Side-chain choices in a minibinder for a winged helix-turn-helix regulator

The target is a winged helix-turn-helix transcriptional regulator from Streptomycetaceae, or possibly one domain of it: MSQSDEIGRSANRDPHPEAGANECRYLQSIHDLRHLLNGEWVWDVFVSLRSGPLQYTGILAAIRERSLENGWPGRNHTYLQDSTLNRTLRRLEEAELVDRLREDSFPYRTTYWLTPPAEQLLAAAMPFVEWAEEHSGLLDRTRRRRGGGRTGL

The starting minibinder is: SRKKKLKKQKVKFKLYQLYRALENIPEEYREIVEKMYKIIKEDGFKPTEELAEFLKRISEKDFSEEAKEVLEELKEVLNEN

In silico complex, binder last:
Amino acid sequence: MSQSDEIGRSANRDPHPEAGANECRYLQSIHDLRHLLNGEWVWDVFVSLRSGPLQYTGILAAIRERSLENGWPGRNHTYLQDSTLNRTLRRLEEAELVDRLREDSFPYRTTYWLTPPAEQLLAAAMPFVEWAEEHSGLLDRTRRRRGGGRTGL
Amino acid sequence: SRKKKLKKQKVKFKLYQLYRALENIPEEYREIVEKMYKIIKEDGFKPTEELAEFLKRISEKDFSEEAKEVLEELKEVLNEN
Repeated sequence: MSQSDEIGRSANRDPHPEAGANECRYLQSIHDLRHLLNGEWVWDVFVSLRSGPLQYTGILAAIRERSLENGWPGRNHTYLQDSTLNRTLRRLEEAELVDRLREDSFPYRTTYWLTPPAEQLLAAAMPFVEWAEEHSGLLDRTRRRRGGGRTGL
Repeated sequence: SRKKKLKKQKVKFKLYQLYRALENIPEEYREIVEKMYKIIKEDGFKPTEELAEFLKRISEKDFSEEAKEVLEELKEVLNEN
């Protein structure tokens, strides 16, 4: 029986067809995630629901309060409109990242929560947050370029 | 139907609550709850051997009082008409 002994080979291997296929899957995944997470307030919703389920008014209030307290530099909008939150929640529900339960009796309150995939996504994002903290100078310059359309010259 | 859709969302909410209550427990239980959550996406919901085995295993574990309470509530929702 002949078996290939690959132990002696280095980790730096010549490109081959399987490597190209892996790069395509990587790129497809990254583009899918970009589309999935599109929206100025998507992460604000995730953070609001991270601690547990909330009703619509609870989500809206939590986001508005946090935005007022922190003044997120580089952010295009600092006040969340009702219509924007409604659209964001609908898109997240269609994406299976947020789910809801509407009560079947008055006052017909709707409770929202993160699905397990969304909770896993928040956890998986922690290395990105850590990277951002380690590269704060780079990000600060990026924000200044984008948010500096109005200069105090 | 409306009744089936409502029951499905109630089950999903209880599974979510259980998923949260298990955060400090071995990952295998959270994976099972996540699998059940994914399966519930269909209209009509029917117990499966996997769900029955899950309920049995969870009922025999020494979980937090919160997790036990949610589990009992889940069993009640599953038995609704």

Every structure and binding outcome here comes from computational prediction, and none is measured.

Q: Do tryptophan in place of the binder's Phe13 and methionine in place of its Tyr37 weaken or strengthen its grip?

A: They greatly weaken the predicted grip relative to the baseline, the best design so far, and the mutant has no reliable docked position. Phe13, in the first helix, normally rests against the target's Pro53, Leu101, Thr111 and Trp113. Tyr37, in the second, hydrogen-bonds to target Asp99 and Trp113 and lies against Thr115 and Pro116. Either replacement could be responsible, so the starting design stays the baseline.

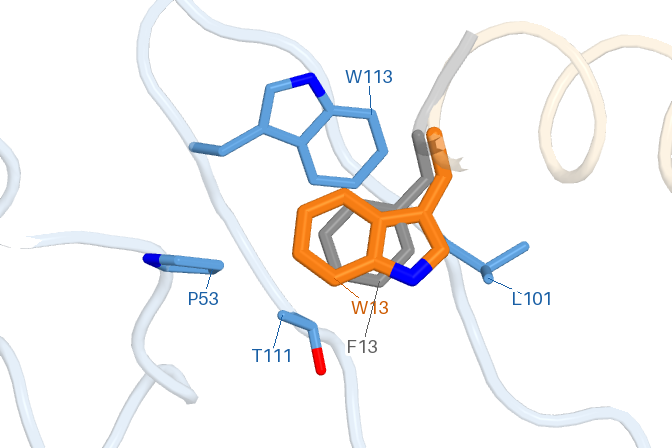
Tryptophan in place of Phe13 near target Pro53, Leu101, Thr111 and Trp113, with the old side chain gray, the new one orange and target residues blue. Here and below, any dashes link polar atoms that lie close in one sampled model; some don't hold up in repeat predictions, and the text doesn't count them.

Q: Is binding impaired by glutamate in place of the binder's Gln9 and serine in place of its Arg20?

A: Yes, severely in the prediction, which settles on no convincing complex. In the first helix, Gln9 hydrogen-bonds to target Asp99 and the Arg100 backbone, while Arg20 bonds to the backbone of target Arg50 and Ser51 and forms a salt bridge with Glu119. Glutamate may repel Asp99, and serine lacks arginine's reach and charge.

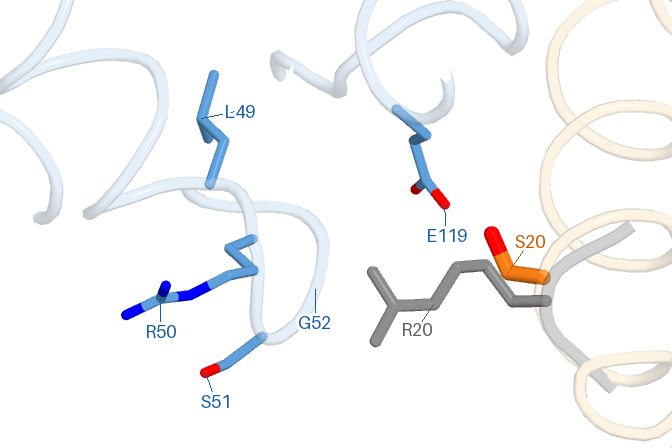
Serine in place of Arg20, overlaid on the baseline pose near target Arg50, Ser51 and Glu119.

Q: Were the binder to carry phenylalanine in place of Thr48 and lysine in place of Glu49, how would it fare?

A: Likely on par with the baseline. Both positions lie in the third helix and make no lasting target contact before or after, which probably explains the indifference. Binder Phe13 loses touch with target Thr111 at no evident cost. Neither replacement is kept.

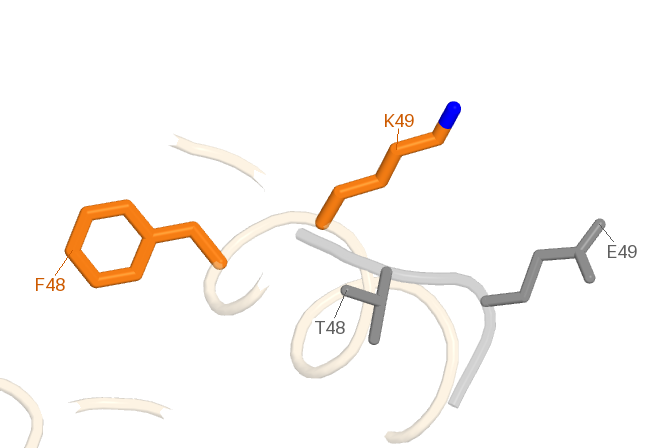
Phenylalanine and lysine in place of Thr48 and Glu49, with the old binder overlaid on the new pose and no target residue near enough to draw.

Q: Should valine in place of the binder's Tyr16 be avoided?

A: No, it boosts predicted binding. The tyrosine, in the first helix, leans on target Pro53 and Trp113, whereas valine keeps only Trp113, and binder Arg20 now nestles against target Ser51. A compact hydrophobic side chain may let the helix seat more comfortably. This mutant becomes the baseline.

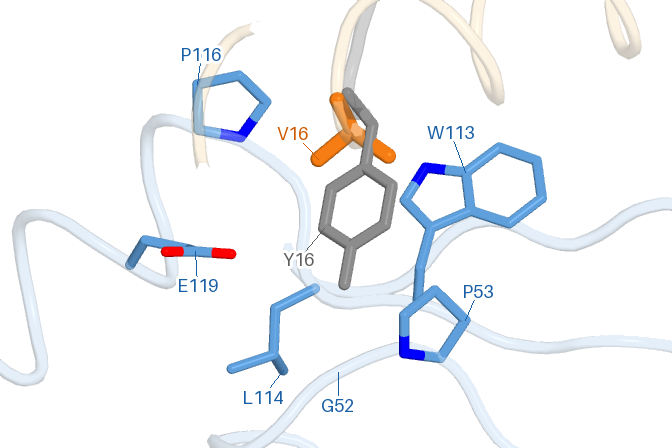
Valine in place of Tyr16, near target Pro53, Trp113 and Pro116.

Q: Does tryptophan in place of the binder's Tyr19 weaken or strengthen the grip?

A: Neither, the predicted grip is essentially unchanged. Tyr19, in the first helix, covers target Pro116 and Glu119 and hydrogen-bonds to Gln120. Tryptophan lies against the same residues without that bond, so its broad ring may compensate. Binder Arg20 gives up its close fit against target Ser51. Tyrosine stays.

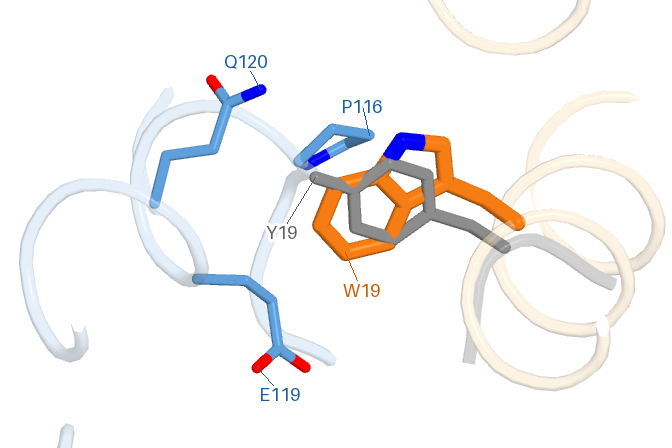
Tryptophan in place of Tyr19, beside target Pro116, Glu119 and Gln120.

Q: Is binding impaired by tyrosine in place of the binder's Phe13 and glutamate in place of its Tyr37?

A: Yes, predicted binding falls steeply, and the binder's placement becomes uncertain. Tyrosine adds a hydroxyl to the ring that meets target Pro53, Thr111 and Trp113. Glutamate removes the ring lying on target Thr115 and Pro116 and brings a negative charge toward Asp99. Either could plausibly do the damage.

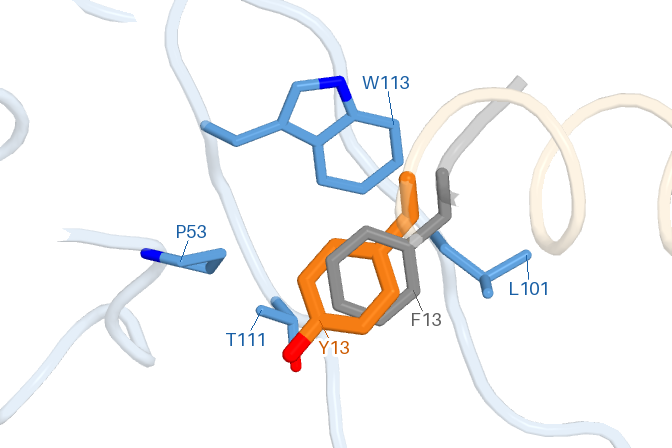
Tyrosine in place of Phe13, near target Pro53, Leu101, Thr111 and Trp113.

Q: How would the binder fare with phenylalanine in place of Leu6 and glutamine in place of Arg20?

A: Likely far worse than the baseline, with no dependable binding arrangement. Leu6, early in the first helix, touches target Asp104, where a ring may fit poorly. Glutamine can donate hydrogen bonds but cannot reproduce Arg20's salt bridge with target Glu119. Suspicion falls on losing the arginine, though the pairing prevents a verdict.

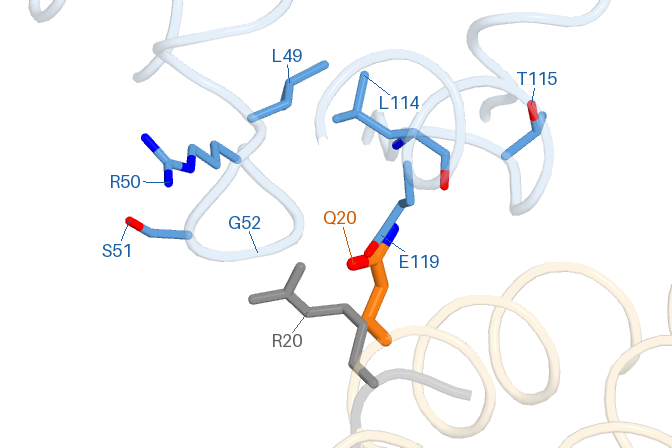
Glutamine in place of Arg20, overlaid on the baseline pose near target Arg50, Ser51 and Glu119.

Q: Should tyrosine in place of the binder's Leu6, together with glutamine in place of its Tyr37, be avoided?

A: Yes, predicted binding drops sharply and no clear docking emerges. Position 6 again receives a bulky ring beside target Asp104. Glutamine offers hydrogen bonding, but it is shorter than tyrosine and lacks a flat face for target Thr115 and Pro116. The effects cannot be separated.

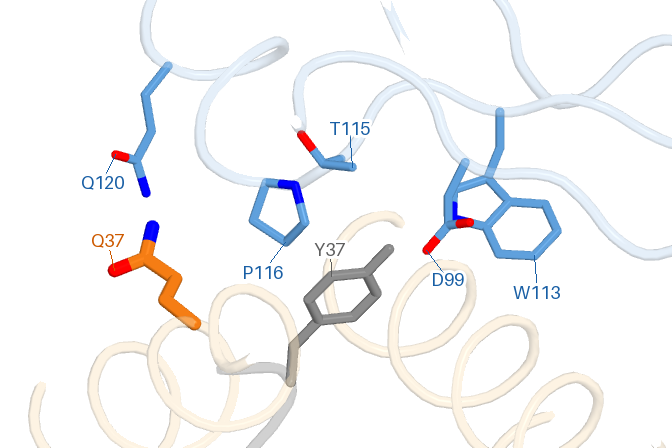
Glutamine in place of Tyr37, overlaid on the baseline pose near target Asp99, Trp113, Thr115 and Pro116.

Q: Do lysine in place of the binder's Phe13 and glutamate in place of its Arg30 loosen or tighten its hold?

A: They loosen the modelled hold drastically, leaving the complex unresolved. Lysine puts a charge on the largely nonpolar patch around target Pro53 and Trp113. Arg30, in the second helix, only grazes target Glu119, but glutamate there would face a like charge. Both changes could contribute.

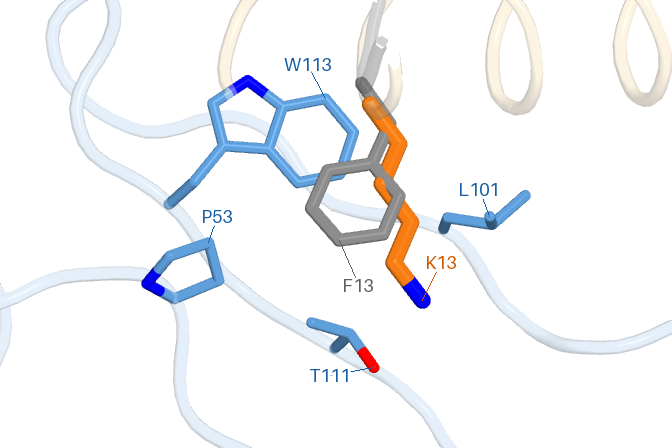
Lysine in place of Phe13, overlaid on the baseline pose near target Pro53, Leu101, Thr111 and Trp113.

Q: Is binding impaired by tryptophan in place of the binder's Tyr37?

A: Yes, heavily in the prediction, and this replacement alone is enough to leave the binder without a trustworthy position. Tryptophan is aromatic but wider, and lacks the hydroxyl suited to bonding with target Asp99 and Trp113. The site seems to need tyrosine's particular shape and polar tip, a reading that also fits the mutants carrying methionine, glutamate or glutamine here.

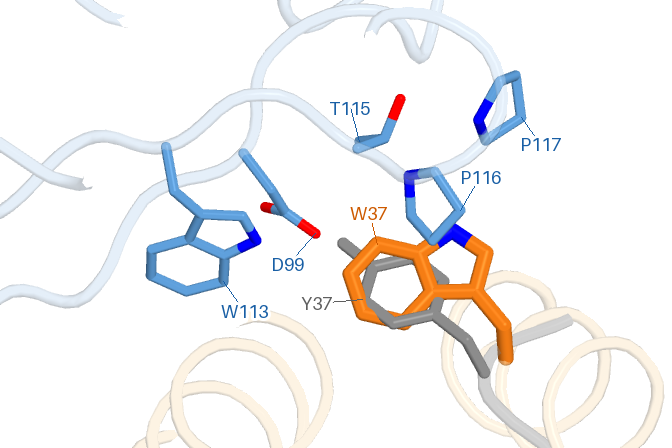
Tryptophan in place of Tyr37, overlaid on the baseline pose near target Asp99, Trp113, Thr115 and Pro116.

Q: Were the binder to carry serine in place of Lys10 and glutamine in place of Arg30, how would it compare?

A: Likely far worse than the baseline, with no credible docking. Lys10, in the first helix, rests on target Leu101, which serine is probably too short to reach, and Arg30 just brushes target Glu119. Such modest contacts do not readily explain so large a fall, though losing positive charge near an acidic surface may matter.

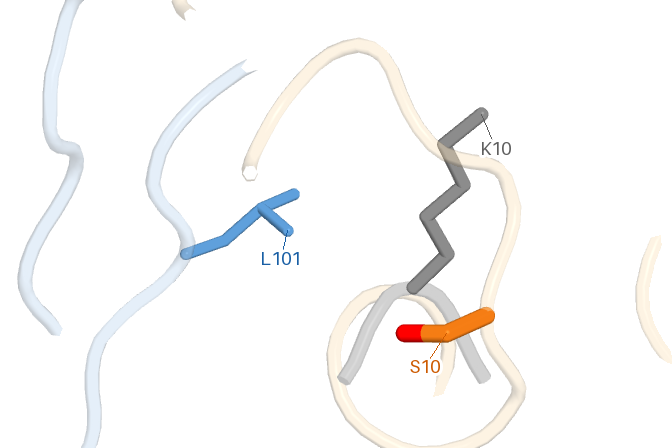
Serine in place of Lys10, overlaid on the baseline pose near target Leu101.

Q: Should leucine in place of the binder's Lys12, together with aspartate in place of its Glu34, be avoided?

A: No, the pair boosts predicted binding. Leucine, in the first helix, trades lysine's salt bridge with target Asp99 for glancing contact with Asp99 and Trp113. Aspartate, in the second, keeps glutamate's contact with target Pro116 and hydrogen bond to Gln120. Binder Lys41 leaves target Glu96 to pair with Asp99, while binder Tyr37 loses its bond to Asp99. This reshuffle does not clearly explain the gain, and neither replacement can be credited alone. Both join the baseline.

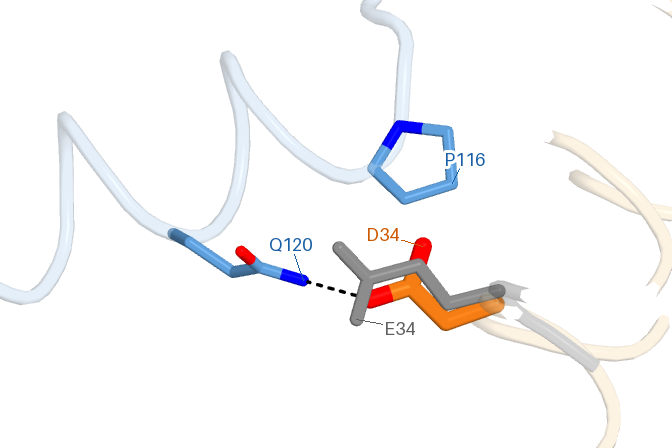
Aspartate in place of Glu34, beside target Pro116 and Gln120.

Q: Does phenylalanine in place of the binder's Tyr19 weaken or strengthen the grip?

A: It weakens the predicted grip. Without the hydroxyl, the residue loses its hydrogen bond to target Gln120 and its contact with Pro116, and only skims Glu119. Since tryptophan is tolerated without that bond, what probably matters is reaching across this patch, by either a polar tip or a larger ring. Tyr19 stays.

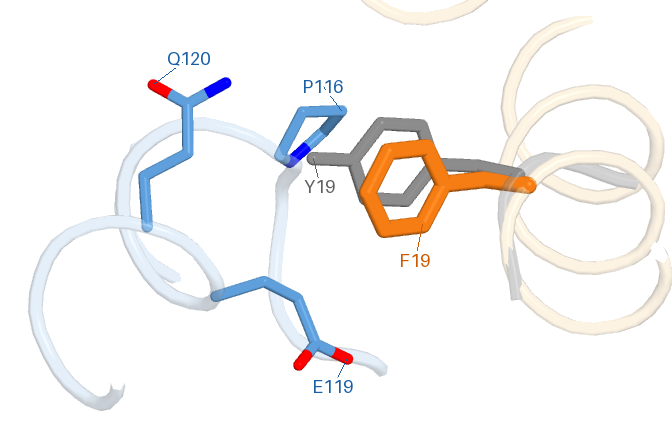
Phenylalanine in place of Tyr19, near target Pro116, Glu119 and Gln120.

Q: Is binding impaired by histidine in place of the binder's Phe13 and asparagine in place of its Lys41?

A: Yes, the prediction is far poorer and gives no firm placement. Histidine offers target Pro53, Thr111 and Trp113 a smaller, more polar ring. Asparagine removes the charge with which Lys41, in the second helix, pairs with target Asp99. Either loss might be decisive.

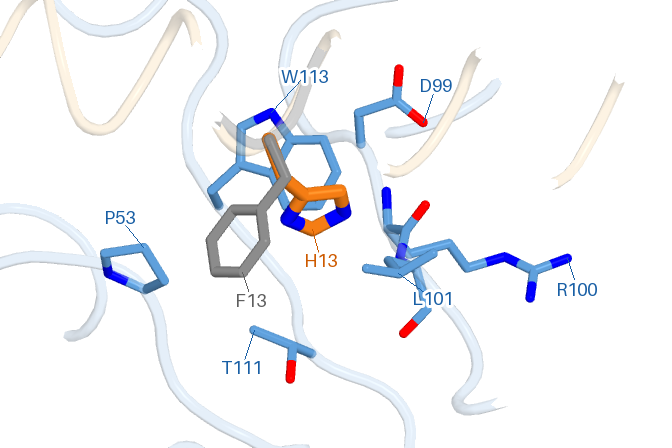
Histidine in place of Phe13, overlaid on the baseline pose near target Pro53, Leu101, Thr111 and Trp113.

Q: How would the binder fare with tryptophan in place of Phe13 as its only replacement?

A: Likely far worse than the baseline, without a well-defined complex. With Tyr37 intact this time, the fall belongs to position 13. The patch formed by target Pro53, Thr111 and Trp113 appears to suit a plain phenyl ring, as every larger, more polar or charged substitute tried accompanies a steep decline.

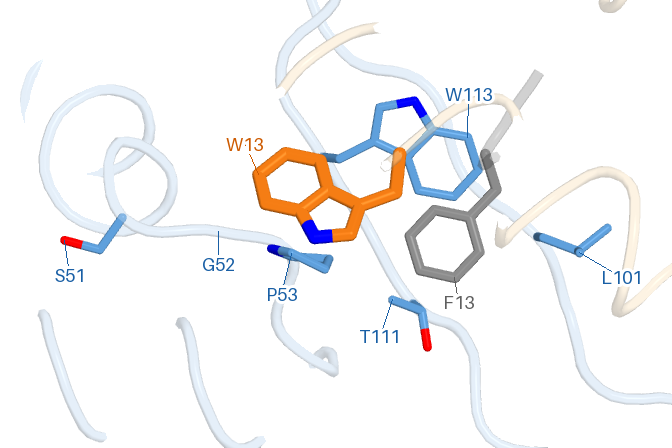
Tryptophan in place of Phe13, near target Ser51, Pro53, Leu101, Thr111 and Trp113.

Q: Should phenylalanine in place of the binder's Leu12 be avoided?

A: Yes, predicted binding drops a long way and the docking becomes unreliable. Leucine has only light contact with target Asp99 and Trp113, so lost contacts hardly account for this. Because both lysine and leucine are accommodated, a rigid ring may crowd the neighboring interface.

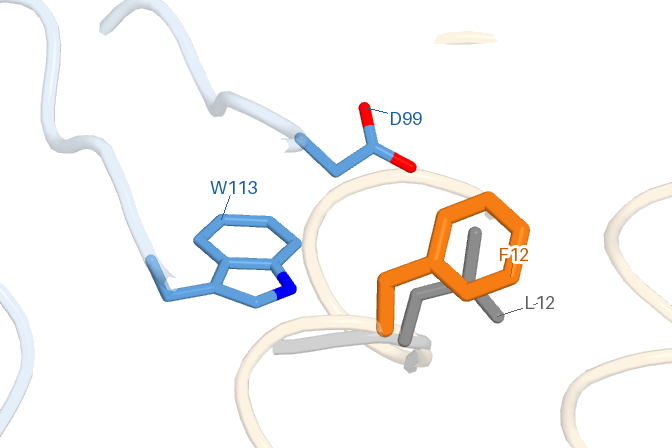
Phenylalanine in place of Leu12, overlaid on the baseline pose near target Asp99 and Trp113.

Q: Does leucine in place of the binder's Asp34 loosen or tighten its hold?

A: It loosens the modelled hold. Leucine keeps contact with target Pro116 and adds Pro117, and binder Val16 also reaches Pro116, but the hydrogen bond to target Gln120 disappears. The extra nonpolar contact brings no benefit, perhaps because a bulky, greasy side chain sits poorly at this partly polar edge. The replacement is dropped.

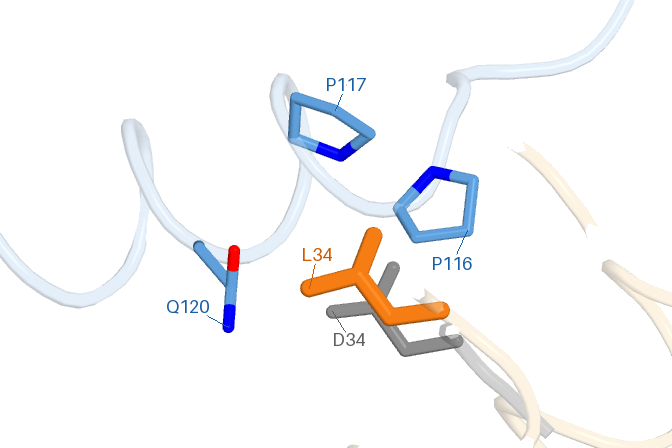
Leucine in place of Asp34, beside target Pro116, Pro117 and Gln120.

Q: Is binding impaired by glycine in place of the binder's Asp34 and arginine in place of its Lys41?

A: Not at all; predicted binding is enhanced. Glycine gives up the bond to target Gln120, which is thus dispensable here, and only brushes Pro116. Where lysine pairs with target Asp99 alone, arginine lies against both Glu96 and Asp99, forms salt bridges with them and hydrogen-bonds to the Glu93 backbone. Binder Tyr37 regains its bond to Asp99, although binder Gln9 loses its own and binder Glu42 comes near the like-charged target Glu96. Arginine's broad charged tip is a plausible source of the gain, but glycine may share the credit. Both enter the baseline.

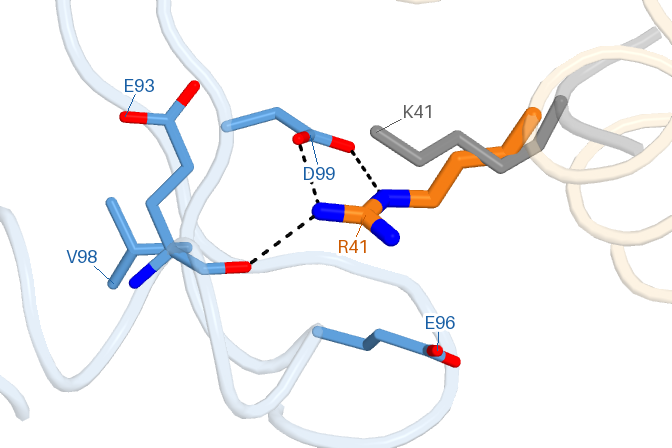
Arginine in place of Lys41, near target Glu93, Glu96, Val98 and Asp99.

Q: Were the binder to carry lysine in place of Arg20 and glutamate in place of Arg41, how would it fare?

A: Likely far worse than the baseline, with no secure position on the target. Lysine keeps the charge facing target Glu119 but may not also reach the backbone of Arg50 and Ser51. Glutamate would turn the attraction to target Glu96 and Asp99 into repulsion. Their shares of the loss are unknown, and both arginines stay.

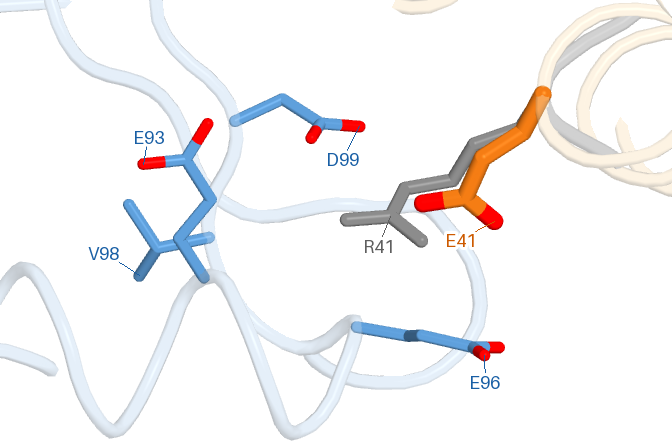
Glutamate in place of Arg41, overlaid on the baseline pose near target Glu93, Glu96 and Asp99.

The best design overall carries leucine in place of Lys12, valine in place of Tyr16, glycine in place of Glu34 and arginine in place of Lys41. It has a confidently modelled interface and is predicted to bind far better than the start.

Its sequence is: SRKKKLKKQKVLFKLVQLYRALENIPEEYREIVGKMYKIIREDGFKPTEELAEFLKRISEKDFSEEAKEVLEELKEVLNEN

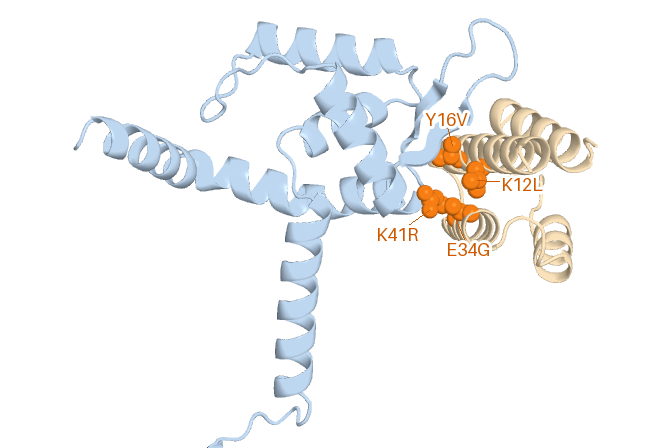
The final complex, with the target pale blue, the binder pale orange and side chains that differ from the start as orange spheres.

The predictions favor a binder that surrounds target Trp113 with closely fitted side chains. Binder Phe13 supplies a plain ring for target Pro53, Leu101, Thr111 and Trp113, with a compact Val16 alongside. Binder Tyr37 bonds to target Asp99 and Trp113 while covering Thr115 and Pro116. Position 19 needs the reach of tyrosine or tryptophan across target Pro116, Glu119 and Gln120.

Around that core, the predictions favor long, positively charged side chains: binder Arg20 for target Glu119 and the backbone of Arg50 and Ser51, and binder Arg41 for target Glu96 and Asp99. Binder Leu6, Gln9 and Lys10 extend the interface along target Arg100, Leu101 and Asp104. The evidence for these positions comes from paired replacements, so it is less certain.

The clearest things to avoid, by these predictions, are tryptophan at binder position 13 or 37, phenylalanine at 12 or 19, and leucine at 34. Removing or reversing positive charge opposite the target's acidic residues also looks risky.